# Side-chain replacements in a nanobody against a BolA family protein

The target was a BolA family transcriptional regulator from a Marinimicrobia bacterium.

Target sequence: MLDQIEKQIRANLDVSHFEIRDDSEMHSGHSGNSSGGGHFTALIVSADFHGLPLLKRHRLVYHALGDLMGGSIHAFSMKTLTPDEIDSD

Starting nanobody, numbered sequentially along the chain: QVQLQESGGGLVQPGGSLRLSCAASGFNQNTLGMSWVRQAPGEGREWVSSISFFFGFTYYADSVKGRFTIARDNVKNTLYLLMDSLKSDDTAVYYCARLSSPGRSSISWGQGTQVTVSS

Predicted structure:
Amino acid sequence: MLDQIEKQIRANLDVSHFEIRDDSEMHSGHSGNSSGGGHFTALIVSADFHGLPLLKRHRLVYHALGDLMGGSIHAFSMKTLTPDEIDSD
Amino acid sequence: QVQLQESGGGLVQPGGSLRLSCAASGFNQNTLGMSWVRQAPGEGREWVSSISFFFGFTYYADSVKGRFTIARDNVKNTLYLLMDSLKSDDTAVYYCARLSSPGRSSISWGQGTQVTVSS
Repeated sequence: MLDQIEKQIRANLDVSHFEIRDDSEMHSGHSGNSSGGGHFTALIVSADFHGLPLLKRHRLVYHALGDLMGGSIHAFSMKTLTPDEIDSD
Repeated sequence: QVQLQESGGGLVQPGGSLRLSCAASGFNQNTLGMSWVRQAPGEGREWVSSISFFFGFTYYADSVKGRFTIARDNVKNTLYLLMDSLKSDDTAVYYCARLSSPGRSSISWGQGTQVTVSS
């Protein structure tokens, strides 16, 4: 599942750094969705986020995930950065 | 500003062990992580291992997998490289470095620490 998420995102965004963790066990007792889709948290670095506010960056990621959202992915938390934001003075 | 100081190198026999340390300061909250990089005499720099700050994931070059362990002490802001089963090919100056954006290698280097593996 994690590899499929990364592949889907990289197919739609220019990703320079990607990290993802399956957080389903940490959230299973929290929301009561123990049998549904998983909870994931990702760090995504992409030049495609340049000039975009946080909401638009997240929309790009949700569009890239497509049908995975609401199916295999119940919740997707993310930190979205541009390469320039990493190398800031 | 980022400041890095490596230590812990030395002379060791094949099969031996060493622990390298890197004292680090000056990181910002968007720093991706840290790396160990080494340079053997007459060679270019070779990436050895990285640790990410976001999730704490560790990464290793194939040449060191199963022998080296990268670790970070967040309280002391210190990076470690635990080296076991050392071989002569591991002889190099070892540098710690800030992991920054891909396509740019780490841009912050210490002075390095010499590791020599010889019988």

Every structure and change in binding described here was predicted by a computational model, not measured.

## 1. F54L and S101A

With F54L and S101A, predicted affinity fell, so the starting nanobody remained the baseline. In the binder's CDR2 loop, Phe54 had rested against target Thr41, Leu43 and Lys79, while Ser101 in CDR3 had hydrogen-bonded to target Asp87. Leucine lacks the flat ring and alanine lacks the hydroxyl, so either loss could have mattered. The variant could not be placed reliably on the target, leaving its new contacts unknown.

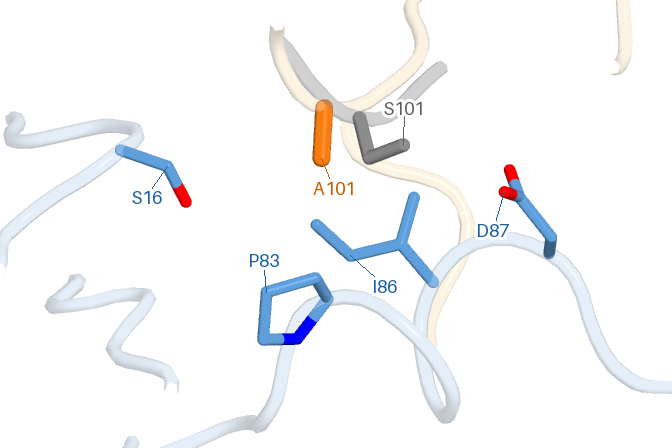
Binder S101A beside target Ser16, Pro83, Ile86 and Asp87, with the old side chain in gray, the new one in orange and target residues in blue. Throughout, dashed lines are the polar contacts of just the one model drawn; the discussion ignores those that don't recur across predictions.

## 2. F55W

F55W was predicted to be harmful and was set aside. Binder Phe55 had lain across the target's strand residues Glu19, Ile20, Arg21 and Thr41. Even charged residues like these offer a ring something to pack against, through the carbon stems of their side chains. Tryptophan gave no dependable binding geometry, suggesting that aromatic character alone was not enough and that its larger ring fitted poorly.

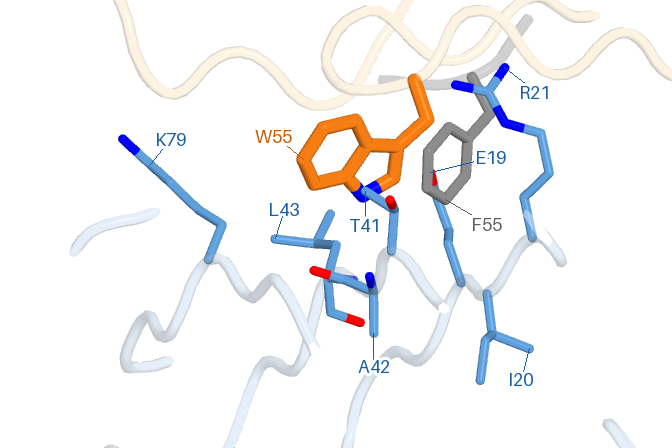
Binder F55W with target Glu19 to Arg21, Thr41 to Leu43 and Lys79.

## 3. F54R and S101D

Pairing F54R with S101D lowered predicted affinity, and the baseline stood. Arginine put a positive charge where binder Phe54 had met target Leu43 and Lys79. Aspartate put a negative one where binder Ser101 had bonded to target Asp87. Repulsion was plausible at either site, as was lost ring packing, but the modelled complex was too uncertain to distinguish these causes.

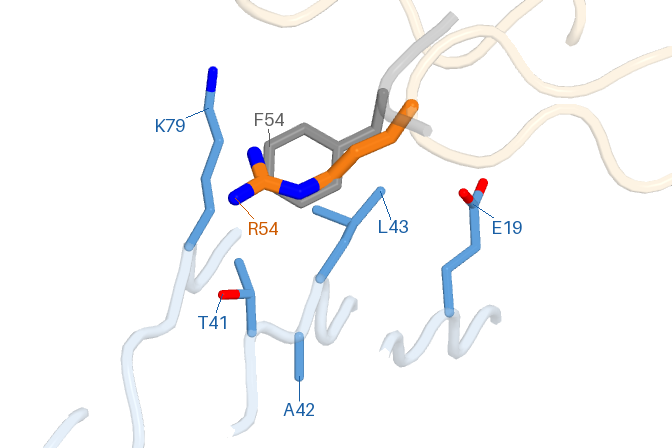
Binder F54R among target Glu19, Thr41, Ala42, Leu43 and Lys79.

## 4. L32W and P102K

Together, L32W and P102K were expected to hurt, and neither was kept. Leu32 in the binder's CDR1 had nestled against target His17 and Ile86, and binder Pro102 against target Ser16. Tryptophan may have been too bulky for the leucine's space, while lysine exchanged a rigid ring for a flexible, charged chain. No trustworthy arrangement emerged to show which mattered.

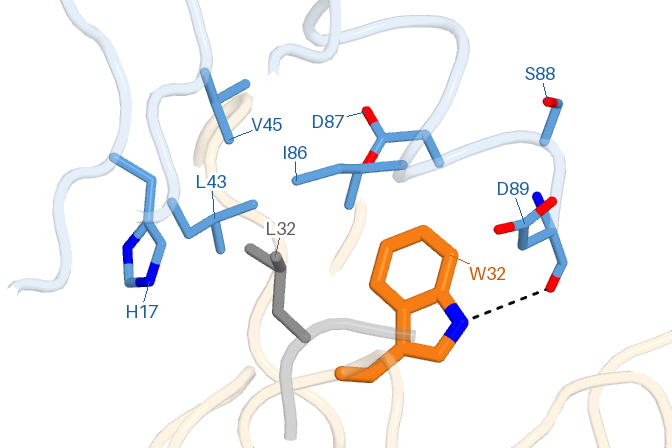
Binder L32W with target residues including His17, Leu43, Val45 and Ile86.

## 5. F57V and R104K

F57V with R104K was predicted to be harmless but brought no gain, so the baseline stayed. Binder Phe57 had touched target Ile20, whereas the smaller valine found no lasting partner. Binder Arg104 had only grazed target Asp87, and lysine settled against it more fully. Either both changes mattered little, or a loss at one offset a gain at the other.

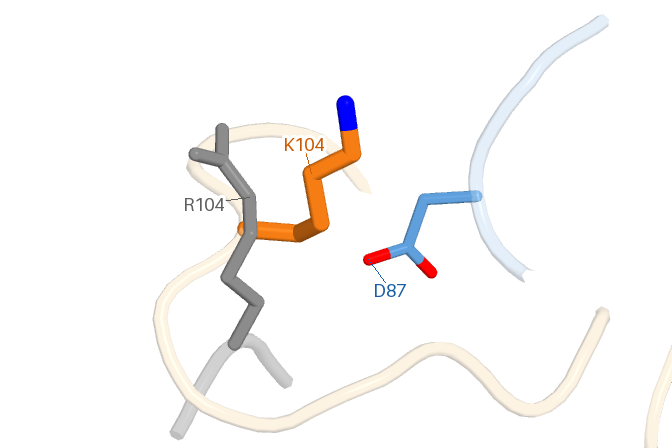
Binder R104K next to target Asp87.

## 6. Q29Y and P102N

Predicted affinity was lower with Q29Y and P102N, and the pair was dropped. Binder Gln29 had made only glancing contact with target Lys79, while binder Pro102 had leaned on target Ser16. Tyrosine added bulk to CDR1, and asparagine freed the CDR3 backbone from proline's constraint. With the variant's placement unresolved, the contacts did not explain the decline.

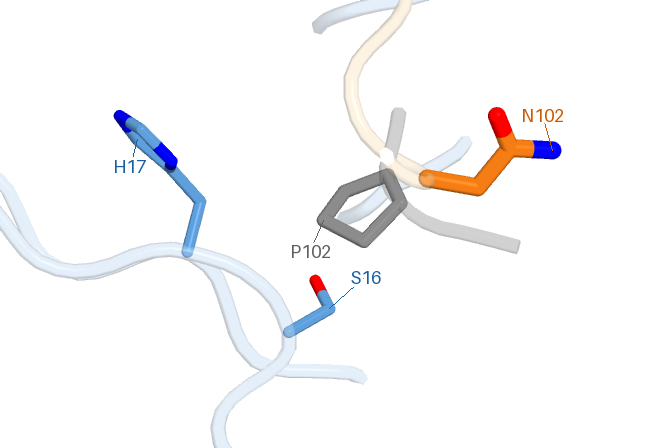
Binder P102N beside target Ser16 and His17.

## 7. L32H and F54D

The combination of L32H and F54D was predicted to destabilize the complex and was not adopted. Both made hydrophobic binder positions polar: Leu32 had faced target His17 and Ile86, and Phe54 had covered target Thr41, Leu43 and Lys79. Aspartate could in principle pair with that lysine, but burying a charge beside leucine is costly. Lost nonpolar packing was a likely cause, though no reliable structure confirmed it.

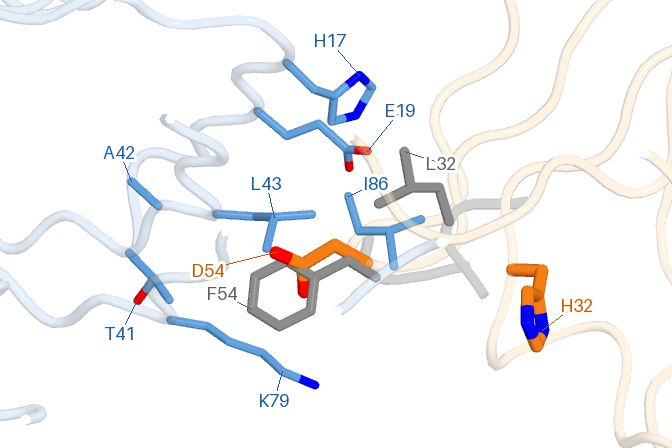
Binder F54D and L32H, laid onto the earlier design's pose, near target His17, Thr41, Leu43, Lys79 and Ile86.

## 8. F55N

On its own, F55N made predicted affinity fall, and the binder kept Phe55. A small polar amide would struggle to cover the surface that the ring had spanned on target Glu19, Ile20, Arg21 and Thr41, and the model found no convincing fit. Since the larger tryptophan had also fared worse, the site appeared to prefer phenylalanine's particular size and shape.

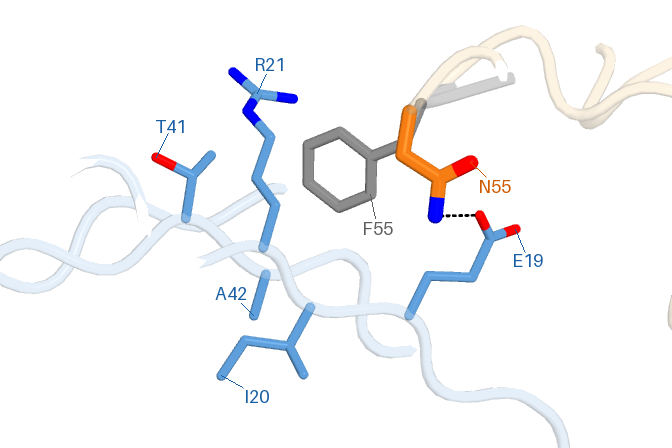
Binder F55N with target Glu19, Ile20, Arg21, Thr41 and Ala42.

## 9. N28T and F54I

N28T plus F54I was expected to hurt, leaving the baseline unchanged. Binder Asn28 had merely brushed target Ser88, whereas binder Phe54 had sat firmly on target Thr41, Leu43 and Lys79. Isoleucine is hydrophobic, but its branched shape cannot reproduce a flat ring. That offered a possible explanation, although the new contacts were uncertain and threonine may have contributed.

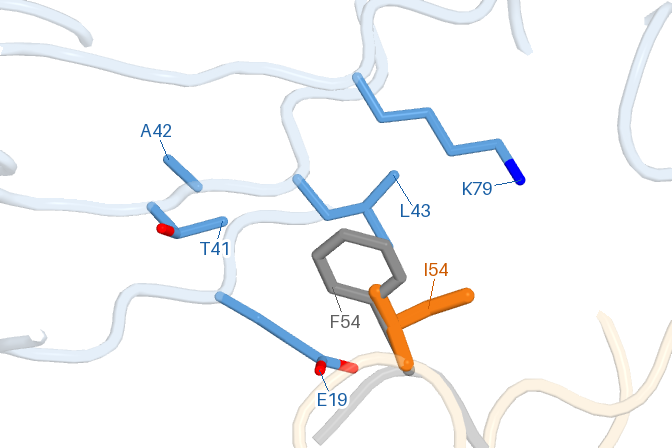
Binder F54I facing target Glu19, Thr41, Ala42, Leu43 and Lys79.

## 10. F54V and F55Y

Predicted affinity fell when F54V accompanied F55Y, so both phenylalanines stayed. These neighboring binder rings had jointly covered the target's strands, from Glu19 and Arg21 across Thr41 to Leu43 and Lys79. Valine shortened one side chain, and tyrosine gave the other a hydroxyl that needs water or a bonding partner. Either could have disturbed the packing, but no clear binding mode was obtained.

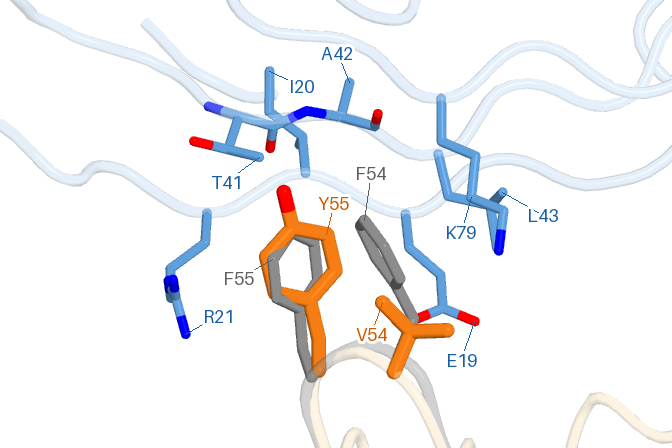
Binder F55Y and F54V, laid onto the earlier design's pose, with target Glu19 to Arg21, Thr41 to Leu43 and Lys79.

## 11. F54V and R104N

F54V with R104N was predicted to be harmful and was discarded. Valine offered less reach than binder Phe54 toward target Thr41, Leu43 and Lys79, and asparagine removed a positive charge that had lightly touched target Asp87. The variant's position on the target remained uncertain. Every variant lacking Phe54 had fared worse, which pointed to the ring without isolating its effect.

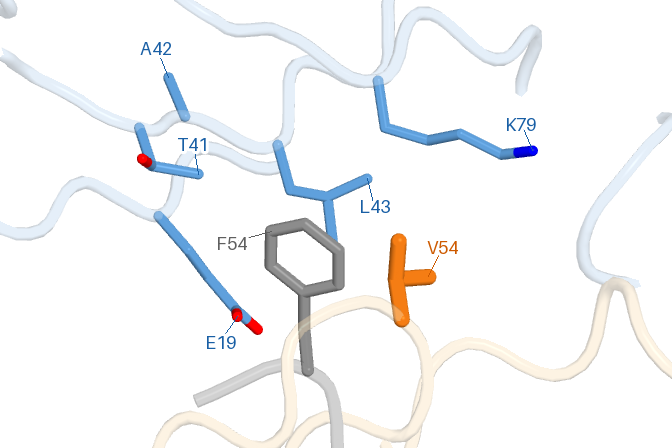
Binder F54V beside target Glu19, Thr41, Ala42, Leu43 and Lys79.

## 12. S52H and S101E

With S52H and S101E, predicted affinity rose, and this variant became the baseline. Binder His52 preserved serine's hydrogen bond to target Glu19 and added packing against it. Binder Glu101 gave up serine's bond to target Asp87 and found no steady contact in return.

Elsewhere, binder Asn30 gained a hydrogen bond to target Lys79, and binder Arg98 formed a salt bridge with target Asp87. These gains may have outweighed the lost bond, but this comparison could not assign credit to either replacement.

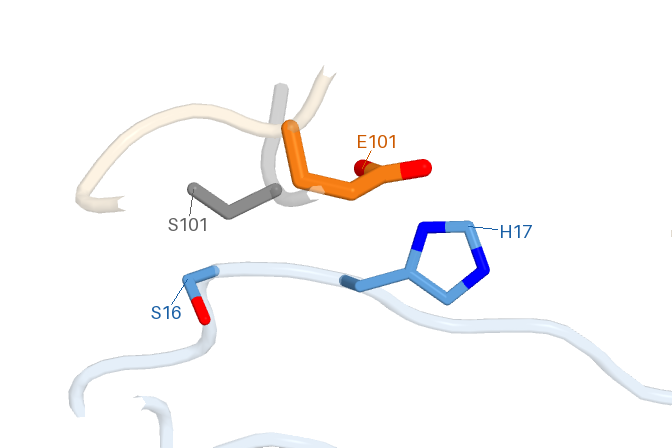
Binder S101E near target Ser16 and His17, with the old binder laid onto the new pose.

## 13. Q29E and P102N

Q29E and P102N were together predicted to stabilize the complex, and both were carried forward. In the baseline, binder Gln29 had made a backbone hydrogen bond to target Lys79, which Glu29 only skimmed. Binder Asn102 lightly touched target Ser16 and His17, where proline had grazed Ser16 alone. Binder Glu101 also came to rest against target Pro83.

Attraction between the new glutamate and the target lysine may have helped, but these modest contacts did not clearly explain the gain. P102N had also appeared in variant 6, a reminder that a pair's outcome need not apply to each member.

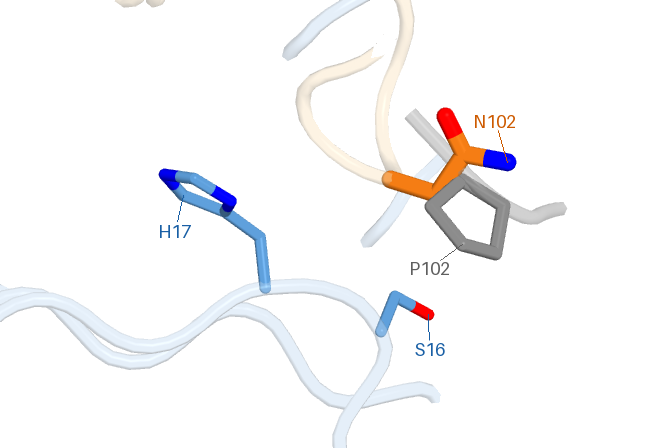
Binder P102N with target Ser16 and His17.

## 14. N28S and L99Y

N28S combined with L99Y sent predicted affinity sharply lower, and neither was retained. In this baseline, binder Asn28 had hydrogen-bonded to the target backbone at Glu85 and Asp87, while binder Leu99 had no persistent target contact. Serine may have been too short to preserve those bonds, or tyrosine may have disturbed the shape of CDR3. The predicted structure was too doubtful to decide.

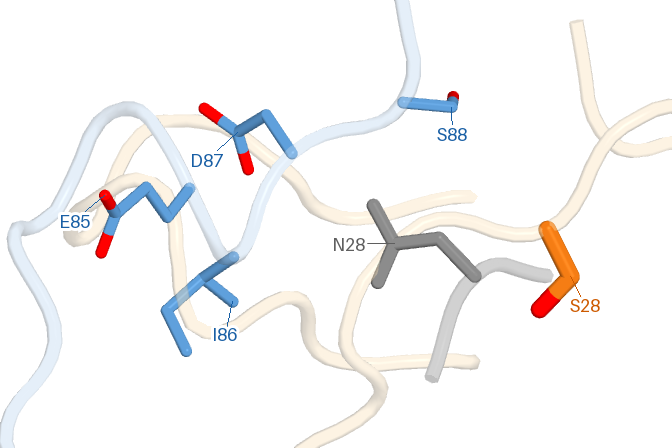
Binder N28S, laid onto the earlier design's pose, alongside target Glu85 through Ser88.

## 15. H52S

The reversal H52S was predicted to be harmful, so His52 stayed in the baseline. Binder Ser52 still hydrogen-bonded to target Glu19 but no longer packed against it, and binder Phe57 lost its contact with target Arg21. This single replacement isolated histidine's advantage, which probably came from a ring that could supply packing as well as a polar bond.

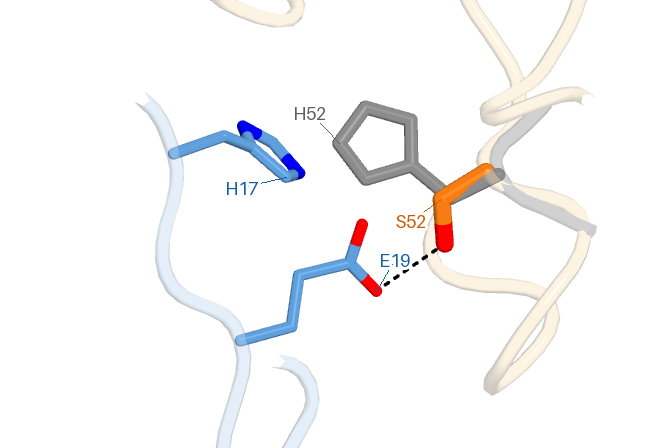
Binder H52S next to target His17 and Glu19.

## 16. F54I and E101D

F54I and E101D together were predicted to destabilize the complex greatly, and the baseline held. Isoleucine again removed the binder's ring from target Thr41, Leu43 and Lys79. Binder Glu101 had lain against target Pro83 and Ile86, close to the like charge of Asp87, and aspartate kept that charge on a shorter chain. Packing may have suffered at both sites, though the variant had no credible placement.

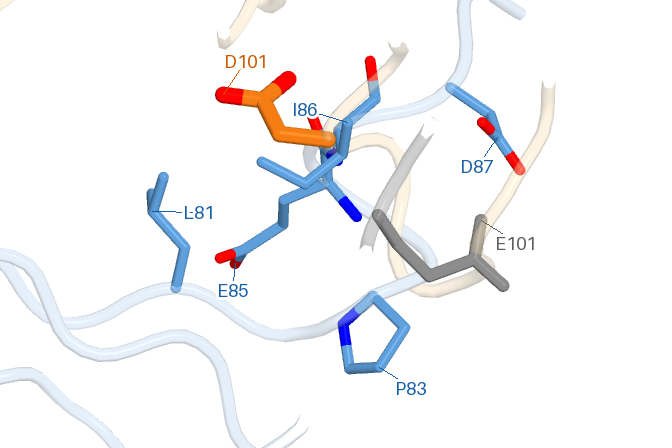
Binder E101D, laid onto the earlier design's pose, with target Leu81, Pro83, Glu85, Ile86 and Asp87.

## 17. R98E and G103L

Predicted affinity was far lower with R98E and G103L, and both were left behind. Glutamate reversed the charge that had let binder Arg98 form a salt bridge with target Asp87. Binder Gly103 had only just reached target His17, and leucine added bulk while restricting the backbone. Repulsion and loop distortion were both reasonable suspects, but the new contacts could not be established.

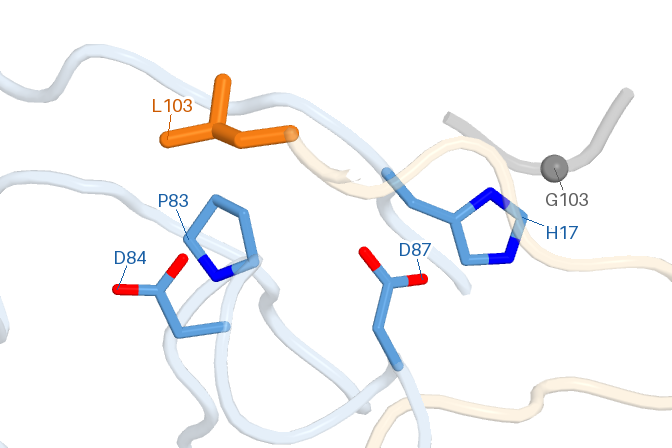
Binder G103L, laid onto the earlier design's pose, among target His17, Pro83, Asp84 and Asp87.

## 18. E101S

The reversal E101S was predicted to be helpful and entered the baseline. Binder Ser101 kept glutamate's packing on target Pro83 and Ile86, hydrogen-bonded to target Asp87, and made backbone hydrogen bonds to target Ser16 and Asp87. Trading a repelling charge for a hydroxyl probably drove the gain, which also suggested that variant 12 had improved despite its glutamate.

The surroundings shifted too. Binder Asn30 lost its bond to target Lys79 but settled against target Ile86, whose backbone accepted a new hydrogen bond from binder Arg98.

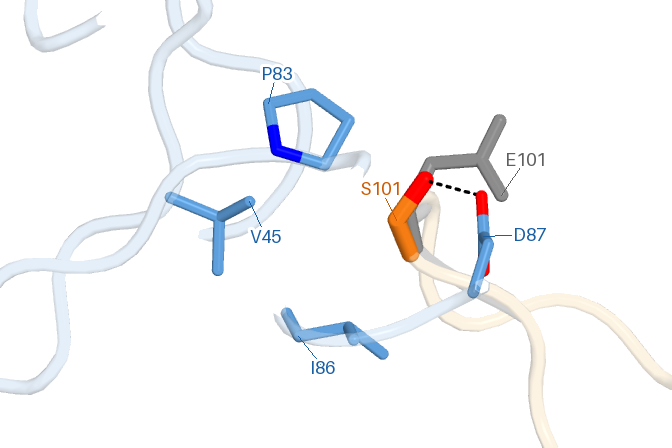
Binder E101S beside target Val45, Pro83, Ile86 and Asp87.

## What this target wants from a binder

Variant 18 was the best overall, differing from the start by Q29E, S52H and P102N. Its predicted affinity was far higher than the starting nanobody's, and its interface was modelled with moderate confidence.

Final sequence: QVQLQESGGGLVQPGGSLRLSCAASGFNENTLGMSWVRQAPGEGREWVSSIHFFFGFTYYADSVKGRFTIARDNVKNTLYLLMDSLKSDDTAVYYCARLSSNGRSSISWGQGTQVTVSS

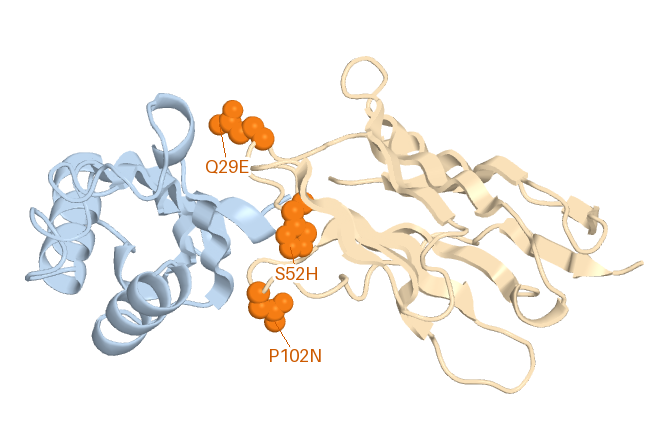
The whole final complex, with the target in pale blue, the binder in pale orange and the side chains that differ from the start as orange spheres.

On the target's strands, the predictions favored rings in the binder's CDR2: Phe54 against target Thr41, Leu43 and Lys79, Phe55 across target Glu19, Ile20, Arg21 and Thr41, and His52 both bonding to and packing against target Glu19. Single replacements supported His52 and Phe55. The case for Phe54 was consistent but rested on paired changes.

Near the target's acidic C-terminal end, they favored hydrogen-bond donors. Binder Ser101 bonded to target Asp87, binder Asn28 to target Glu85 and Ser88, and binder Asn30 and Arg98 to the target backbone at Glu85 and Ile86, respectively. Binder Leu32 added nonpolar packing against target His17 and Ile86. At the edge of the interface, binder Glu29 and Asn102 were favored as a pair, with their separate roles unresolved.

The predictions argued against replacing either central phenylalanine, even with another hydrophobic residue, against shrinking His52 to serine, and against acidic side chains near target Asp87, most clearly at binder position 101 and possibly at 98.